# Fitting a nanobody to a charged nuclease surface

Charged groups at a protein interface give up some of their water, and a binder has to repay that cost while also fitting the nonpolar surface between them. This site posed both problems, mixing acidic and basic side chains with methionine and aromatic rings across several strands and loops. The target was a Phage-Barnase-EndoU-ColicinE5/D-RelE like nuclease 2 domain-containing protein from Bacillota, and the binder was a 125-residue nanobody.

Target sequence: MDILPKKKKESATDPYTTANTMAALEFDANDVCEELKAITVKDYAETMFDDRNAAAPPFFVFYRNIQTKDVYIKVKIRDKATGKVFCVSFHFVRYPKPSPLPYEG

Starting nanobody: QVQLVETGGGLVQTGGSLRLSCKASGRTSSIKSMGWFRQAPGKERDFVAKIILSGGSTTYADSVKGRFTISRDNASNMVYLLMNNLKPEDTAVYYCAAGSSALADATDEDDFDYWGQGTQVTVSS

All complexes were modelled and all binding outcomes predicted from them, so nothing was measured. Numbering ran sequentially along each chain, without an antibody scheme. Each mutant was made from the best design so far and compared with it.

## The loop around target D51

The first mutant carried S30I in CDR1, where the serine had hydrogen-bonded to target D51. Computed binding went down, and serine was kept. The model could not place this mutant reliably, but a branched hydrocarbon may have been a poor neighbour for the charged loop.

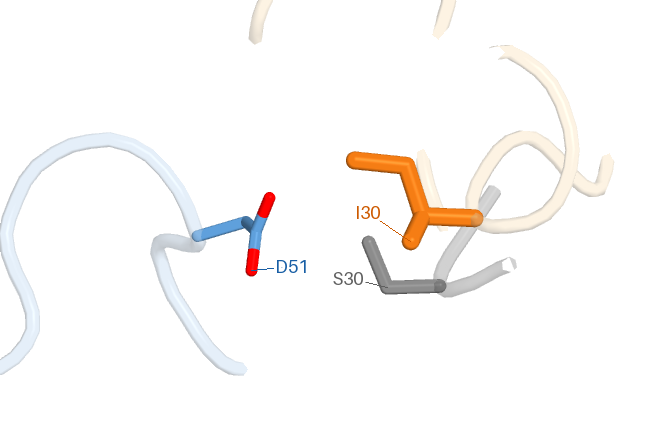
S30I beside target D51, with the old side chain in gray, the new one in orange and target residues in blue. The close-ups each come from a single predicted structure, whose polar contacts are dashed; some don't hold up in repeat predictions, and the text doesn't count them.

D113L changed a CDR3 aspartate that lay against target D51, close to the like charge of D50, and bonded through its backbone to R52. Computed binding went up, and the substitution was carried forward. Leucine retained the backbone bond and rested against target D50 and R52, although binder Y114 lost its packing with D51. Removing a negative charge from beside two acids probably relieved repulsion.

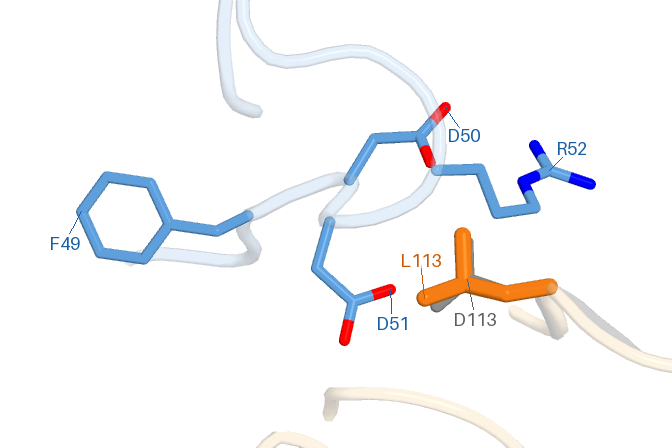
D113L with target F49, D50, D51 and R52.

## CDR3 across the target's strands

Three CDR3 substitutions came together in S100L, L103F and Y114D. On the target, the serine had bonded to the F49 backbone, the leucine had touched E46, V61, Y63 and P98, and the tyrosine had bonded to D51 while leaning on R52. Computed binding fell, so none was kept.

The new leucine met target M48 and F49, the phenylalanine exchanged V61 for A45, and the aspartate formed a salt bridge with R52. Binder K32 also reached target E46 and T47, while binder D105 lost its packing with target Y95. The two lost hydrogen bonds may have outweighed the gains, but no single substitution could be blamed.

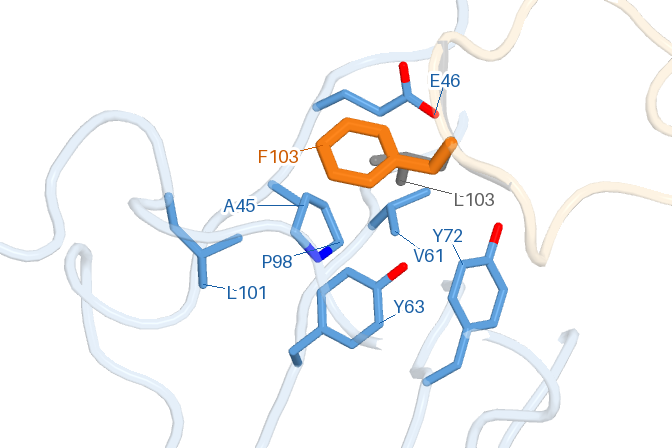
L103F among target residues including A45, E46, V61, Y63 and P98.

Binder D111, also in CDR3, lay against target M48 and formed a salt bridge with K74. With D111I, computed binding dropped sharply, and aspartate stayed. No dependable pose emerged. Isoleucine could in principle suit a neighbouring methionine, but it offered the lysine no charge partner.

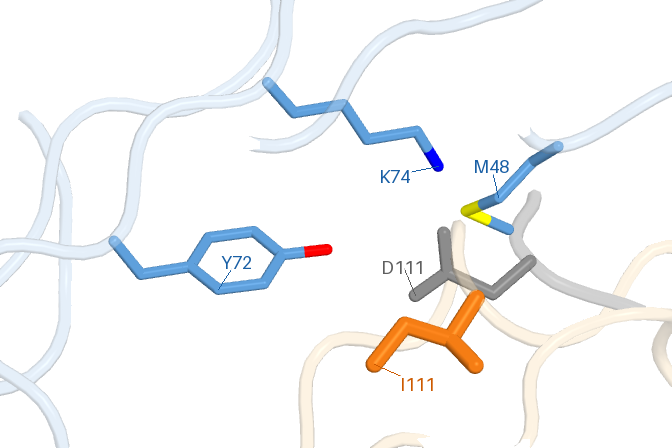
D111I near target M48, Y72 and K74.

D111Y put a tyrosine at the same contact with target M48 and K74. Computed binding went far down, and this mutant, whose placement was also uncertain, was discarded. Since neither an aliphatic chain nor a hydroxyl-bearing ring could stand in, the position probably depended on a compact, negatively charged partner for the lysine.

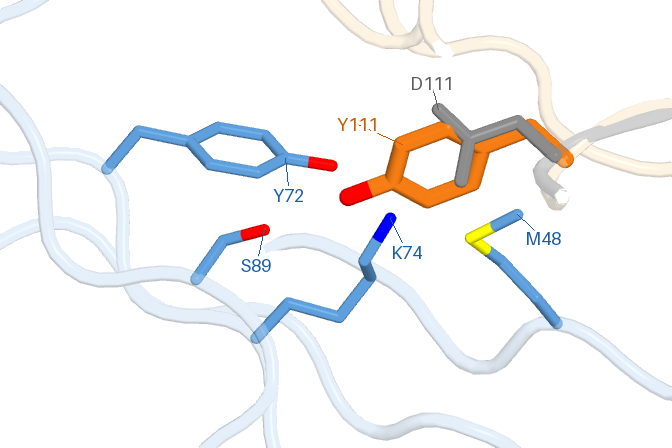
D111Y laid onto the earlier design's pose, with target M48, Y72, K74 and S89.

S101D replaced a CDR3 serine that hydrogen-bonded to target E46 and touched M48. The result was a large fall in computed binding, so serine remained. There was no trustworthy complex to inspect, but exchanging a hydrogen-bond donor for a carboxylate would be expected to repel the glutamate.

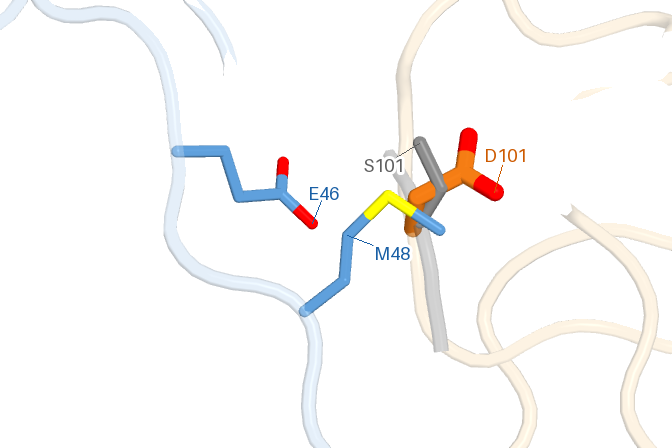
S101D beside target E46 and M48.

S101F presented an uncharged ring to the same target pair, E46 and M48. Computed binding went down steeply, and the substitution was dropped. Phenylalanine still touched M48 but made no bond to E46. Despite new polar contacts elsewhere, binder L103 lost target Y63 and binder D111 lost target M48. Together, the two mutants suggested that position 101 needed a small, neutral hydrogen-bond donor.

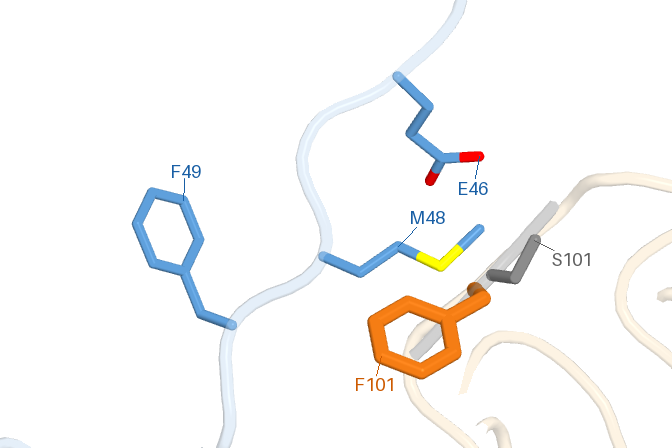
S101F with target E46, M48 and F49.

## Around target Y72 and Y95

A106G removed a methyl group from a CDR3 residue that only grazed target Y72. Computed binding rose, making this the best design so far. Glycine had equally little contact with Y72, and the differences appeared elsewhere. Binder T28 bonded to target D51, and binder K32 gained a salt bridge with target E46 and a hydrogen bond to the T47 backbone. Binder S100 lost its bond to target F49. Glycine's backbone freedom may have let the loops settle differently, though the local contact did not explain the gain.

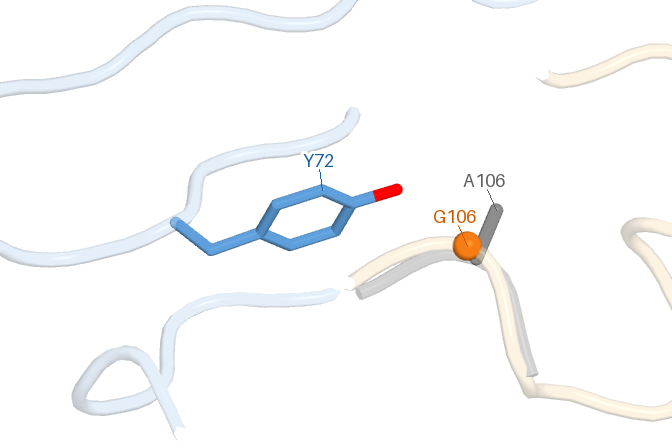
A106G beside target Y72.

The next mutant combined G106H, D108R and Y114W in CDR3. The glycine had brushed target Y72, the aspartate had paired with target K6 and K74, and the tyrosine had bonded to target D51 and touched R52. Computed binding fell a long way, no reliable pose was found, and all three were set aside. Reversing a charge beside two lysines was a plausible cause, but added bulk at either other position could also have contributed.

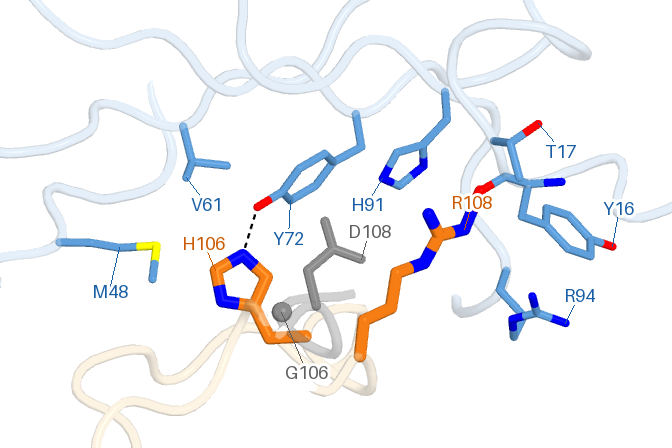
D108R and G106H, with target residues including M48, V61, Y72 and H91.

S30D in CDR1 was combined with L103M and A104P in CDR3. By this stage the serine touched target F49 and bonded to D51, the leucine contacted target A45, E46, V61, Y63 and P98, and the alanine rested on target Y95. Computed binding went up, and all three were carried forward.

The aspartate stayed against target F49 and D51 despite the like charge, methionine kept the leucine's partners except V61, and proline reached both Y95 and P98. Binder D105 gained packing with target H91 and R94 but lost its Y63 bond and Y95 packing, while binder D110 lost its salt bridge to target K74. Proline may have helped by stiffening the loop and widening its nonpolar contact, though its share was not isolated.

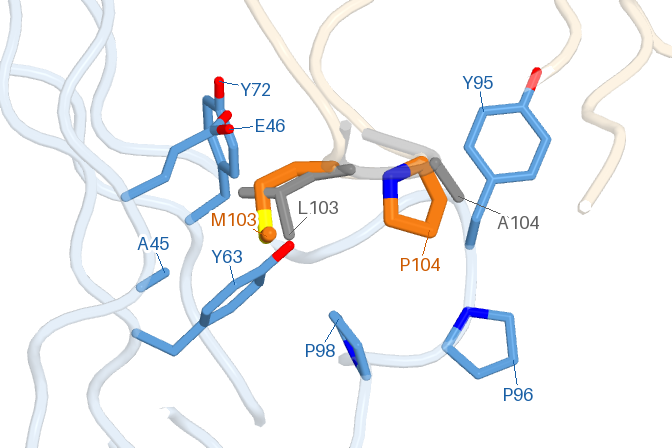
L103M and A104P among target residues including A45, E46, Y63, Y95 and P98.

P104R then replaced that proline where it met target Y95 and P98. Computed binding went down heavily, and proline was retained. Arginine touched only Y95, and binder K32 lost both of its target partners. Binder D62 gained a salt bridge with target R94 but also approached the like charge of D14. A long, charged side chain probably fitted this nonpolar patch less well than compact alanine or proline, and shifted the wider interface.

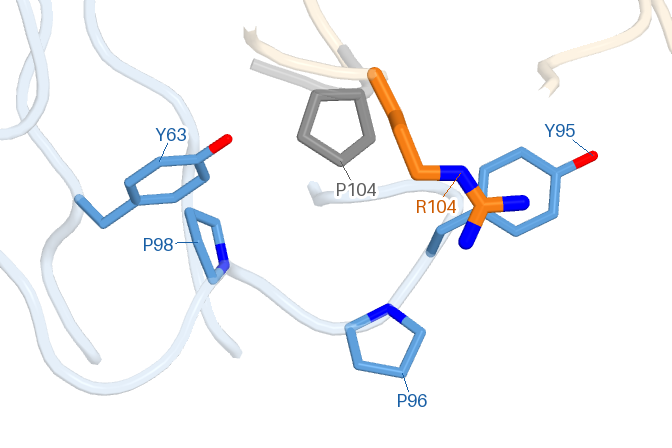
P104R with target Y63, Y95, P96 and P98.

## Polar contacts along the target's backbone

K32Y changed the CDR1 lysine that paired with target E46 and bonded to the T47 backbone. Computed binding declined, so lysine stayed. Tyrosine found no lasting contact with the target, probably because a rigid, neutral ring could not serve both acceptors as a flexible amine had.

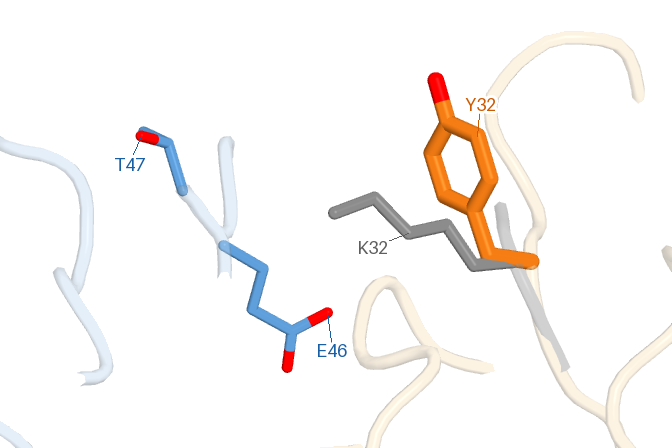
K32Y beside target E46 and T47.

In CDR3, D105P replaced an aspartate that nestled among target Y72, H91, V93 and R94 and hydrogen-bonded to the backbone of R94 and Y95. A large drop in computed binding followed, and the mutant was not kept. Its pose was unresolved, but proline lacked side-chain acceptors for those bonds, and a second consecutive proline may have distorted the loop.

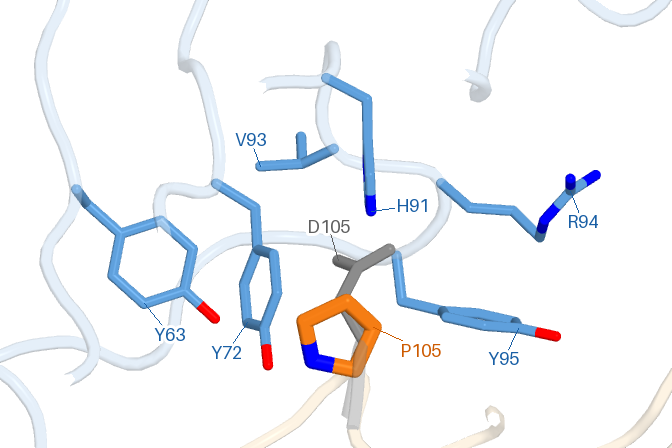
D105P laid onto the earlier design's pose, with target residues including Y72, H91, V93, R94 and Y95.

D105E lengthened the same aspartate by one carbon where it met the target's R94 and Y95 backbone. Computed binding was about the same, and aspartate remained. Glutamate reproduced both the packing and the hydrogen bonds, suggesting that the carboxylate mattered more than its exact reach.

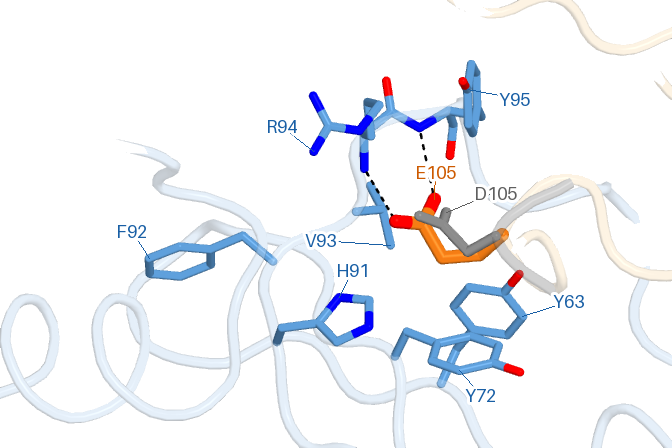
D105E among target residues including Y72, H91, V93, R94 and Y95.

## CDR1 beside target F49 and D51

D30R reversed the charge of the binder aspartate lying against target F49 and D51. Computed binding held roughly steady, and the substitution was not adopted. Arginine touched the same residues and removed the like-charge pairing, but formed no salt bridge. The sign of the charge seemed unimportant here, although the earlier isoleucine result suggested a preference for polar side chains.

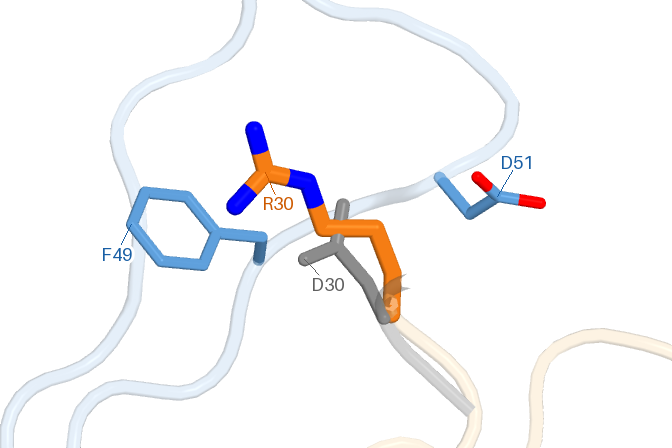
D30R with target F49 and D51.

I31M altered the neighbouring CDR1 residue, which made only glancing contact with target D51. Computed binding hardly moved, and isoleucine was kept. Methionine was just as marginal, and binder D30 lost its packing with D51. Position 31 probably lay too far toward the rim for this exchange to matter.

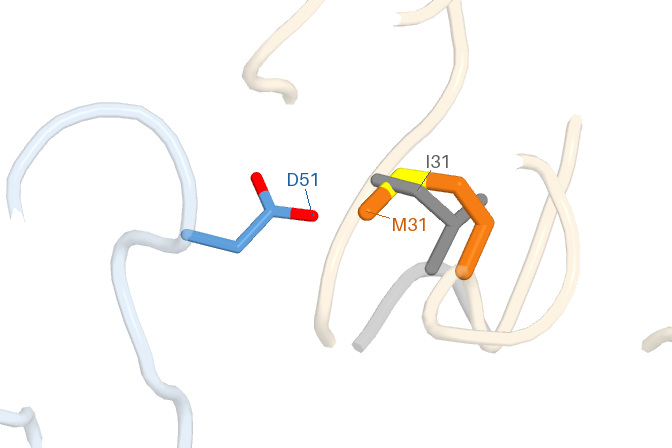
I31M near target D51.

## The interface as a whole

The best design overall carried S30D, L103M, A104P, A106G and D113L. Its computed binding was far above that of the starting nanobody, and its interface was modelled with confidence.

Final nanobody: QVQLVETGGGLVQTGGSLRLSCKASGRTSDIKSMGWFRQAPGKERDFVAKIILSGGSTTYADSVKGRFTISRDNASNMVYLLMNNLKPEDTAVYYCAAGSSAMPDGTDEDDFLYWGQGTQVTVSS

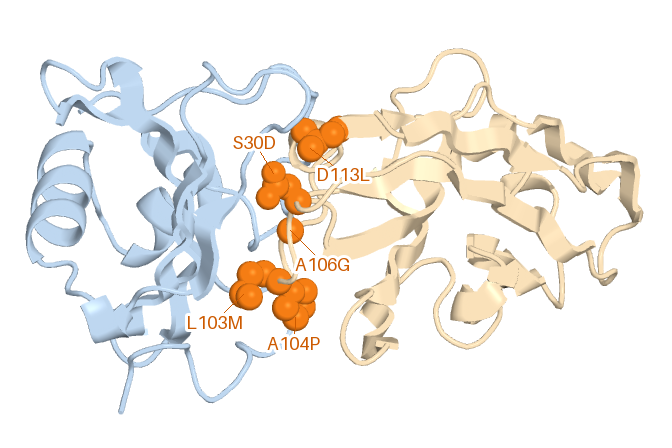
The final complex, with the target in pale blue, the binder in pale orange and side chains that differ from the start as orange spheres.

The predictions favored a binder anchored by well-matched polar groups: a small hydroxyl at 101 for target E46, a lysine at 32 for target E46 and T47, a carboxylate at 105 for the target's R94 and Y95 backbone, and aspartate at 111 for target K74. Binder D108 and Y114 also made polar contacts, but were changed only in combinations. Framework contacts with target K8, K9 and Y95 went untested.

Around these anchors, the models preferred leucine over aspartate at 113 beside the target's acidic loop, glycine at 106, and a compact nonpolar residue at 104. Positions 30 and 31 allowed more freedom. The changes to avoid were removing the carboxylate at 105 or 111, replacing the lysine at 32 with a ring, putting bulk or negative charge at 101, and placing arginine at 104 or isoleucine at 30.